Q: The target is a helix-turn-helix transcriptional regulator from Eubacteriales, possibly a single domain of it: MFPHIRSLREDRDLTQQQLADYLHISQATYSRYENGEMNIPNLTLKRLALFYNVSIDYLLEEEEDKT

The starting minibinder is: MSEAERKELAEIARQEIIEKAQEILEKSEVLRDSKKNKRFYKWVNQSAKNFVKYANKTDDLDDLLELLSDVKYMLRLVEKRVKKLRAAQ

A: All structures and binding effects here are computed predictions, and none has been measured.

Q: Does p.Met74Ala make the binder bind the target better?

A: No, it is predicted to bind far worse. Met74, on the binder's third helix, rests against the target's Phe51. With alanine, no reliable binding arrangement emerges, perhaps because a methyl group leaves that hydrophobic space unfilled.

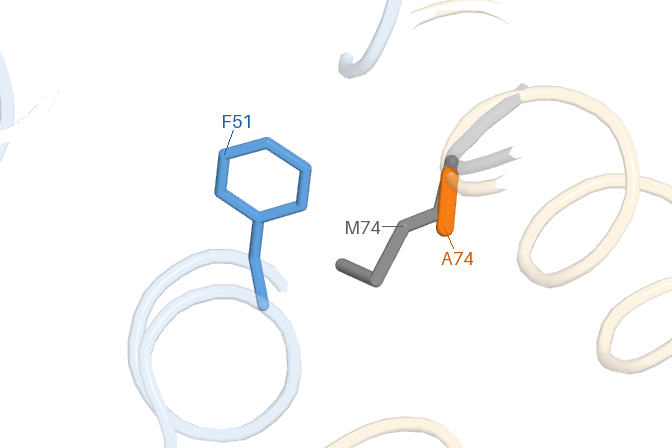
Replacement p.Met74Ala near target Phe51, with the old side chain gray, the new one orange and target residues blue. Only one of the repeated predictions is pictured each time, with dashes for its possible hydrogen bonds; the text counts only contacts that most of the models share.

Q: What happens to affinity when p.Asp70Glu is introduced?

A: Predicted affinity falls. Asp70, also on the third helix, touches the target's Tyr22 and forms a salt bridge with its Arg47. Glutamate keeps the charge, yet the complex becomes uncertain, suggesting that the extra length fits poorly.

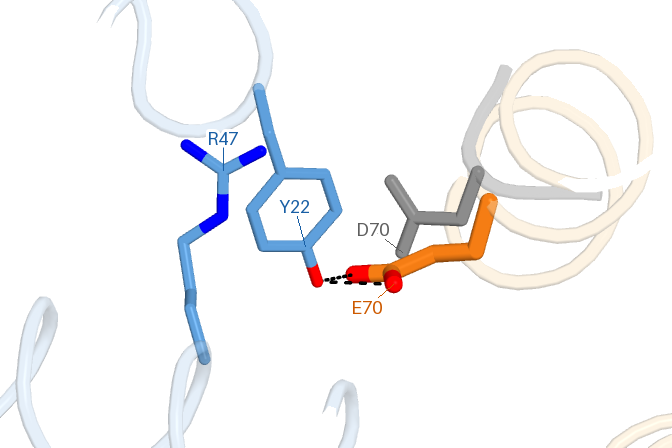
Replacement p.Asp70Glu with target Tyr22 and Arg47.

Q: Is the binder improved by p.Tyr73Leu?

A: It appears not; predicted binding hardly changes. Tyr73, on the third helix, lies against the target's Asp21, Tyr22 and Phe51 and hydrogen-bonds to its Gln18 backbone. Leucine instead meets the target's Leu14 and Gln18. Elsewhere, binder Asp70 loses its salt bridge while binder Phe40 reaches target Arg12, so gains may offset losses. The starting design remains the reference.

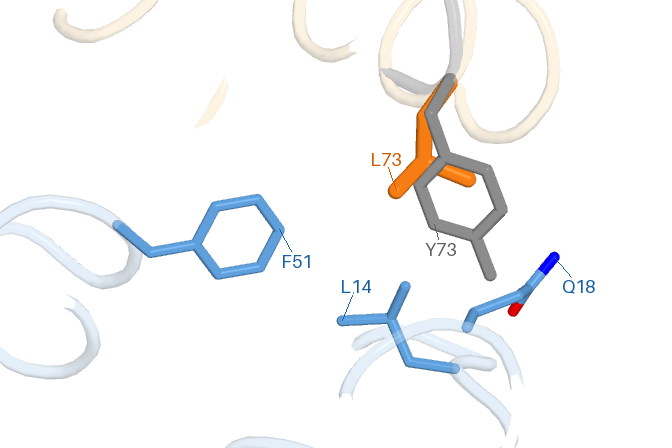
Replacement p.Tyr73Leu with target Leu14, Gln18 and Phe51.

Q: How does p.Phe51Tyr, at the binder's own position 51, affect the thermodynamic favourability of binding?

A: It goes up sharply in the prediction, and this candidate becomes the reference. The replacement adds a hydroxyl to a ring on the second helix. Neither residue makes a steady contact with the target here, so the contacts do not explain the gain.

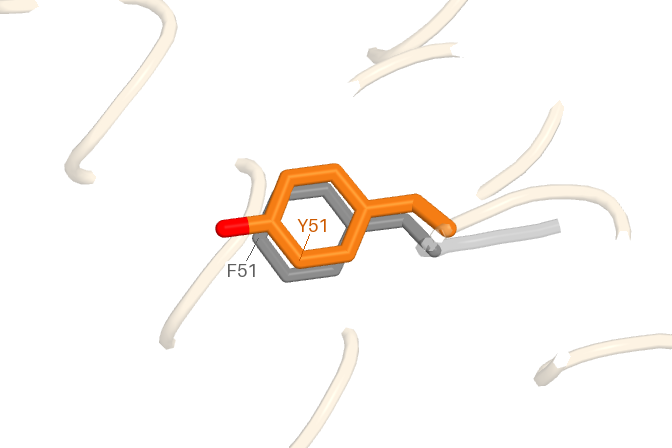
Replacement p.Phe51Tyr, with no target residue close enough to be drawn.

Q: Do p.Ser69Asn and p.Tyr73Phe together make it bind better?

A: No, predicted binding stays about the same, and neither is kept. Binder position 69, on the third helix, has no lasting target contact either way. Phe73 gives up the hydrogen bond to target Gln18 but still covers Asp21, Tyr22 and Phe51, so the hydroxyl seems dispensable.

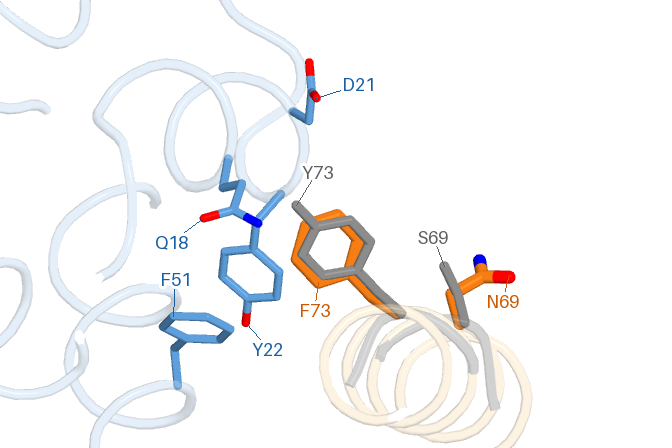
Replacements p.Ser69Asn and p.Tyr73Phe with target Gln18, Asp21, Tyr22 and Phe51.

Q: What happens to affinity with p.Asp70Phe and p.Lys83Glu?

A: Predicted affinity falls steeply, with no dependable placement of the binder. Phenylalanine puts a bulky ring where aspartate meets the target's Tyr22 and Arg47. Binder Lys83, late in the third helix, has no steady target contact, so crowding at 70 is plausible, though the charge reversal could also contribute.

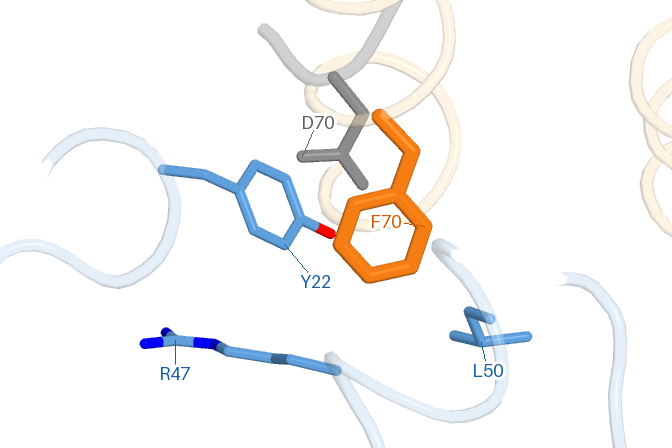
Replacement p.Asp70Phe with target Tyr22, Arg47 and Leu50.

Q: Is the binder improved by p.Tyr73Ser with p.Met74Leu?

A: It appears not; predicted binding worsens greatly, and the complex is uncertain. Both original residues touch the target's Phe51. Serine removes a broad ring and leucine swaps a flexible chain for a branched one, and either could spoil the fit.

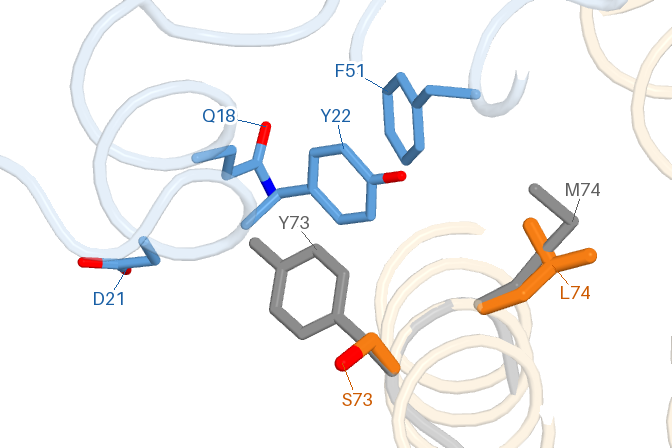
Replacements p.Tyr73Ser and p.Met74Leu with target Gln18, Asp21, Tyr22 and Phe51.

Q: How do p.Asp70Thr and p.Tyr73Phe affect the favourability of binding?

A: Computed favourability rises greatly, and both join Tyr51 in the new reference. Thr70 gives up the salt bridge to target Arg47, but hydrogen-bonds to the target's Tyr22 and nestles against its Tyr22, Leu50 and Phe51. Phe73 keeps the ring contacts without the bond to Gln18. Binder Tyr51 now hydrogen-bonds to the backbone of target Leu50 and Phe51, while binder Ser47 loses its bond to target Asn53.

Since Phe73 changes little in its earlier pairing, threonine is the likelier cause. Its hydroxyl and methyl seem suited to a largely hydrophobic patch with a polar edge.

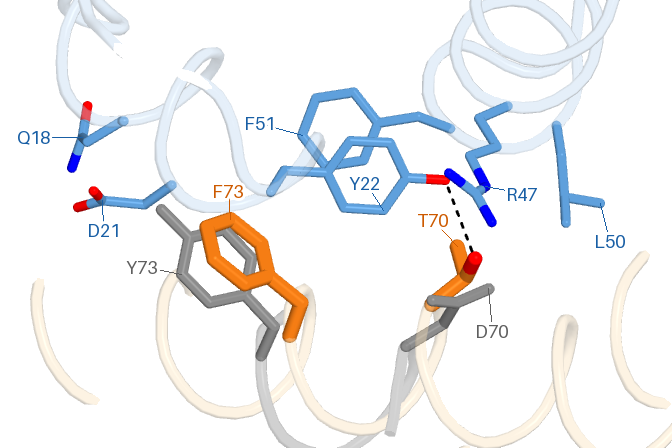
Replacements p.Asp70Thr and p.Tyr73Phe with target Gln18, Asp21, Tyr22, Arg47, Leu50 and Phe51.

Q: Does p.Leu67Tyr make it bind better?

A: No, modelled binding stays about the same, so leucine remains. Leu67, on the third helix, leans on the target's Leu50. Tyrosine does likewise, and its larger ring finds no new partner.

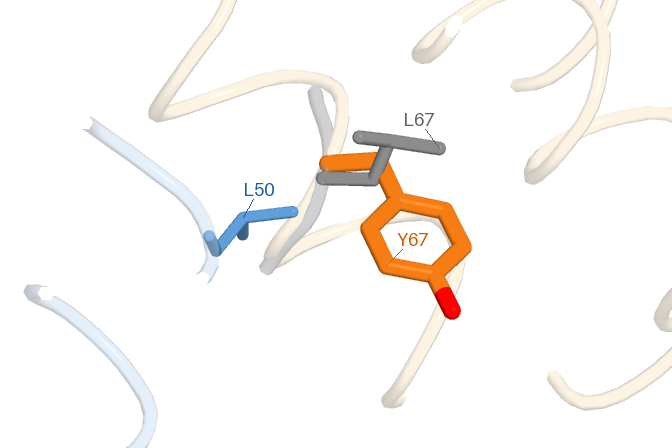
Replacement p.Leu67Tyr with target Leu50.

Q: What happens to affinity with p.Gln46Asn?

A: Predicted affinity holds steady, and the reference stands. Gln46, on the second helix, only grazes Asn53 in a target loop, as does the shorter asparagine. Little seems to depend on this amide's reach.

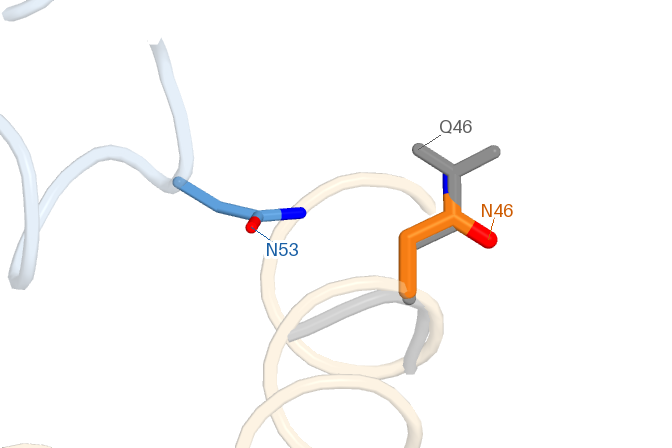
Replacement p.Gln46Asn with target Asn53.

Q: Is the binder improved by p.Leu67Val?

A: It appears not; predicted binding is much the same, and valine is not adopted. It still reaches the target's Leu50, so this position seems to tolerate both smaller and larger side chains.

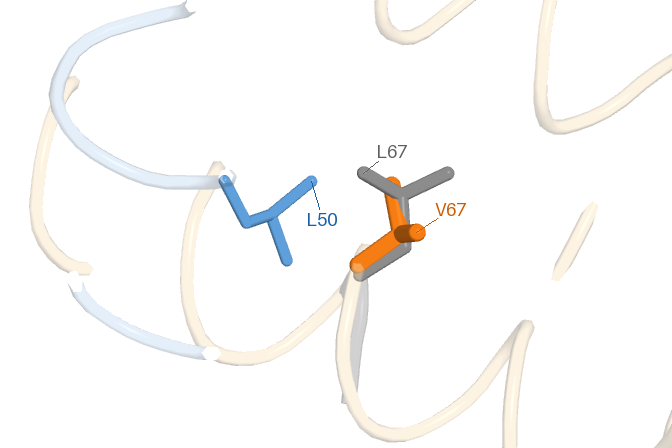
Replacement p.Leu67Val with target Leu50.

Q: How does p.Phe73Ile affect the favourability of binding?

A: It drops sharply in the prediction. Isoleucine keeps the target's Tyr22 but loses its Asp21 and Phe51, and binder Leu77 parts from target Gln18. Leucine is tolerated here in the starting design, so the trouble may be isoleucine's branching next to the backbone, which limits its reach and suits helices less well.

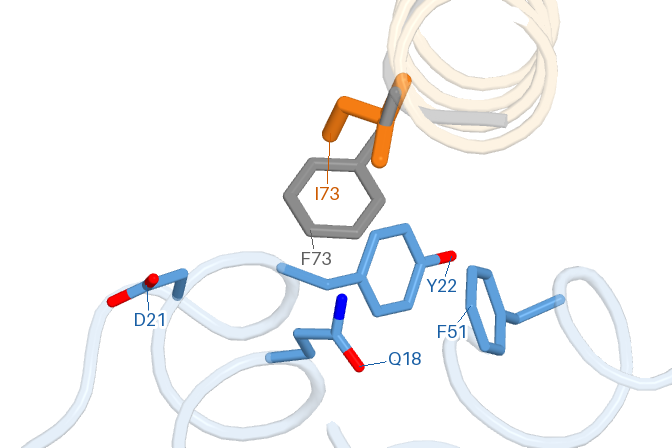
Replacement p.Phe73Ile with target Gln18, Asp21, Tyr22 and Phe51.

Q: Do p.Thr70Leu and p.Met74Asn make it bind better?

A: No, it is predicted to bind far worse. Leu70 still touches the target's Tyr22, Leu50 and Phe51 but cannot hydrogen-bond to Tyr22. Asn74 brushes target Phe51, as Met74 does in the reference, but brings a polar amide to a hydrophobic spot. Binder Trp43 also loses contact with target Tyr52. Either replacement could be responsible.

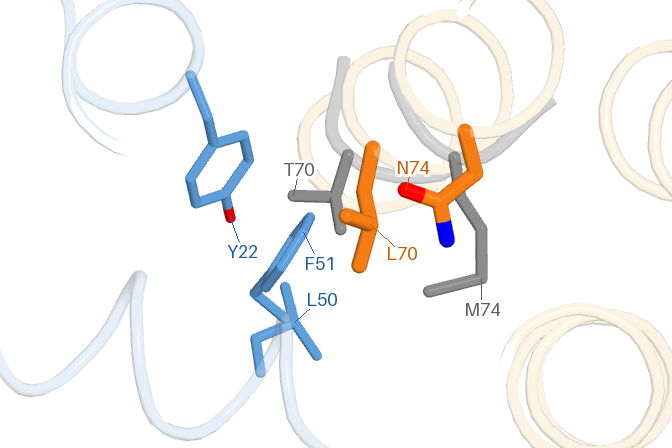
Replacements p.Thr70Leu and p.Met74Asn with target Tyr22, Leu50 and Phe51.

Q: What happens to affinity with p.Gln46Asn and p.Phe73Tyr?

A: Computed affinity holds steady, and neither is carried forward. Asn46 again just skims the target's Asn53. Tyr73 keeps the ring contacts and restores the bond to the target's Gln18 backbone without evident benefit, which supports threonine as the source of the earlier gain.

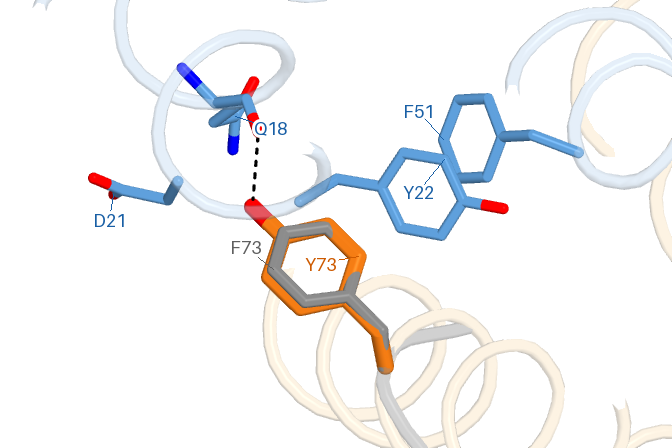
Replacement p.Phe73Tyr with target Gln18, Asp21, Tyr22 and Phe51.

Q: Is the binder improved by p.Tyr51Arg?

A: It appears not; predicted binding worsens greatly. Arginine keeps the hydrogen bonds to the backbone of target Leu50 and Phe51 but loses tyrosine's packing against Leu50. Binder Trp43 loses its hold on the target's Phe51 backbone and Tyr52, despite a new salt bridge between binder Arg81 and target Asp13. With phenylalanine also faring worse, the site seems to want both a ring and a hydrogen-bond donor.

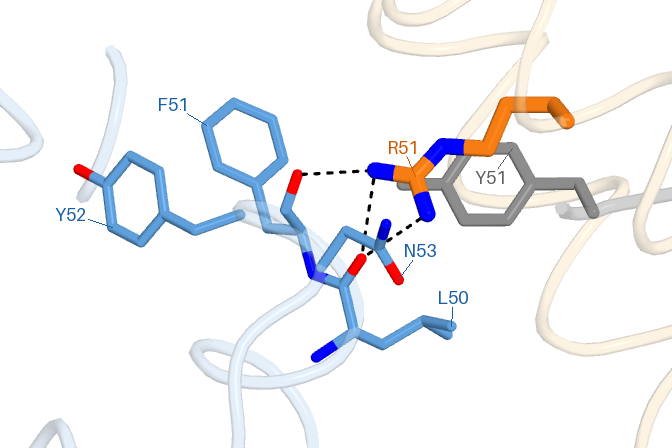
Replacement p.Tyr51Arg with target Leu50, Phe51, Tyr52 and Asn53.

Q: How does p.Arg39Lys affect the favourability of binding?

A: It is essentially unaffected in the prediction, so arginine stays. On the second helix, either residue lies against the target's Asp11 and forms a salt bridge with it, so either positive group seems to serve.

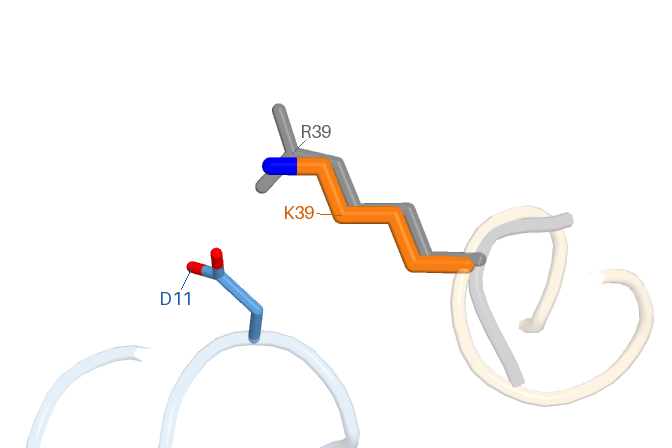
Replacement p.Arg39Lys with target Asp11.

Q: Do p.Trp43Met and p.Arg81Tyr make it bind better?

A: No, modelled binding is far worse. Trp43, on the second helix, spans the target's Arg12, Leu14, Phe51 and Tyr52 and hydrogen-bonds to its Phe51 backbone. Methionine retains only Arg12 and Tyr52, and binder Tyr51 loses its backbone bonds too. On the third helix, Tyr81 preserves arginine's bonds to the backbone of target Arg12 and Asp13 and adds contact with Leu14. Losing the indole ring looks the likelier cause, though it is not isolated.

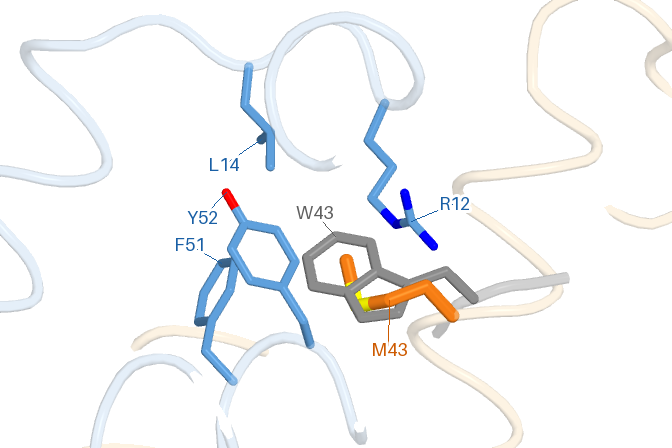
Replacement p.Trp43Met with target Arg12, Leu14, Phe51 and Tyr52.

Q: What happens to affinity with p.Gln46Met and p.Leu77Phe?

A: Predicted affinity falls steeply. Met46, like glutamine, hardly meets the target's Asn53. Leu77, on the third helix, fits against the target's Leu14, Gln18 and Phe51, whereas phenylalanine loses Leu14. Binder Phe73 also leaves target Phe51. The larger ring may disturb this cluster, but a role for Met46 cannot be excluded.

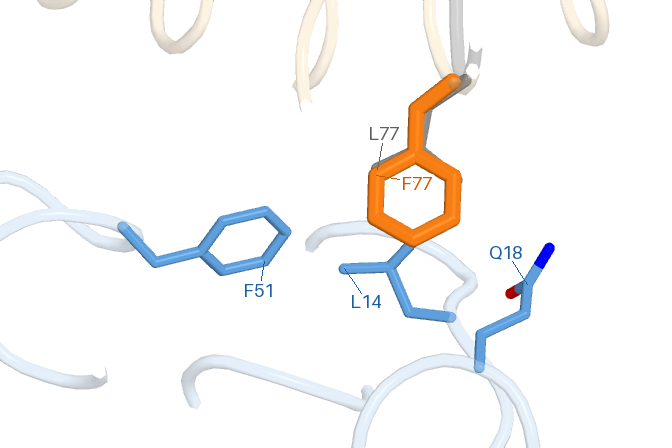
Replacement p.Leu77Phe with target Leu14, Gln18 and Phe51.

Q: Is the binder improved by p.Phe73Val?

A: It appears not; predicted binding worsens, though less than with isoleucine. Valine likewise keeps only the target's Tyr22, and binder Leu77 again loses target Gln18. This fits the idea that branching next to the backbone is unsuitable here.

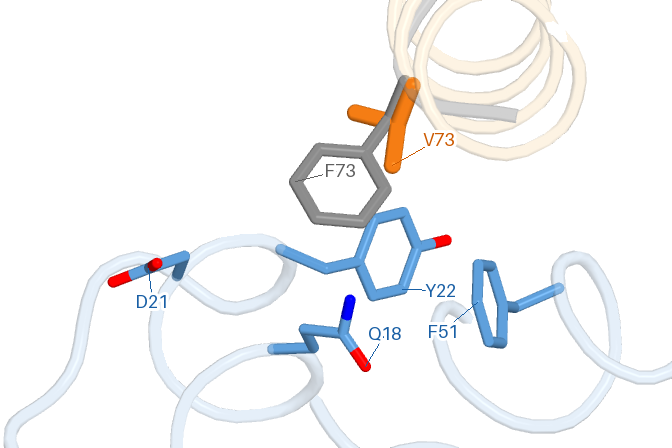
Replacement p.Phe73Val with target Gln18, Asp21, Tyr22 and Phe51.

Q: Which design is best overall?

A: The one carrying p.Phe51Tyr, p.Asp70Thr and p.Tyr73Phe, which has a confidently modelled interface and is predicted to bind far better than the start: MSEAERKELAEIARQEIIEKAQEILEKSEVLRDSKKNKRFYKWVNQSAKNYVKYANKTDDLDDLLELLSTVKFMLRLVEKRVKKLRAAQ

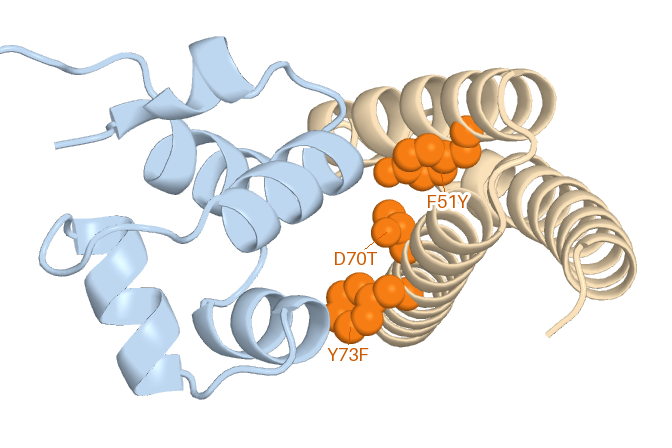
The final complex, with the target pale blue, the binder pale orange and side chains that differ from the start as orange spheres.

Q: What does this target want from a binder?

A: The predictions favor close packing around the target's Leu14, Tyr22, Leu50 and Phe51, supported by hydrogen bonds. On the binder, that means tyrosine at 51, a small threonine at 70 and phenylalanine or tyrosine at 73. They also favor keeping Trp43, Met74 and Leu77, although the evidence for 43 and 77 comes from paired replacements.

Around this core, binder Arg39 and Glu66 pair with target Asp11 and Arg47, binder Asn50 and Tyr54 hydrogen-bond to target Asn53, and binder Arg81 bonds to the backbone of target Arg12 and Asp13. There is some latitude: lysine serves at binder position 39, asparagine at 46, and valine or tyrosine at 67.

The predictions disfavor arginine at binder position 51, glutamate at 70, isoleucine or valine at 73 and alanine at 74. Less certainly, they also argue against bulky hydrophobic residues at 70, methionine at 43 and phenylalanine at 77.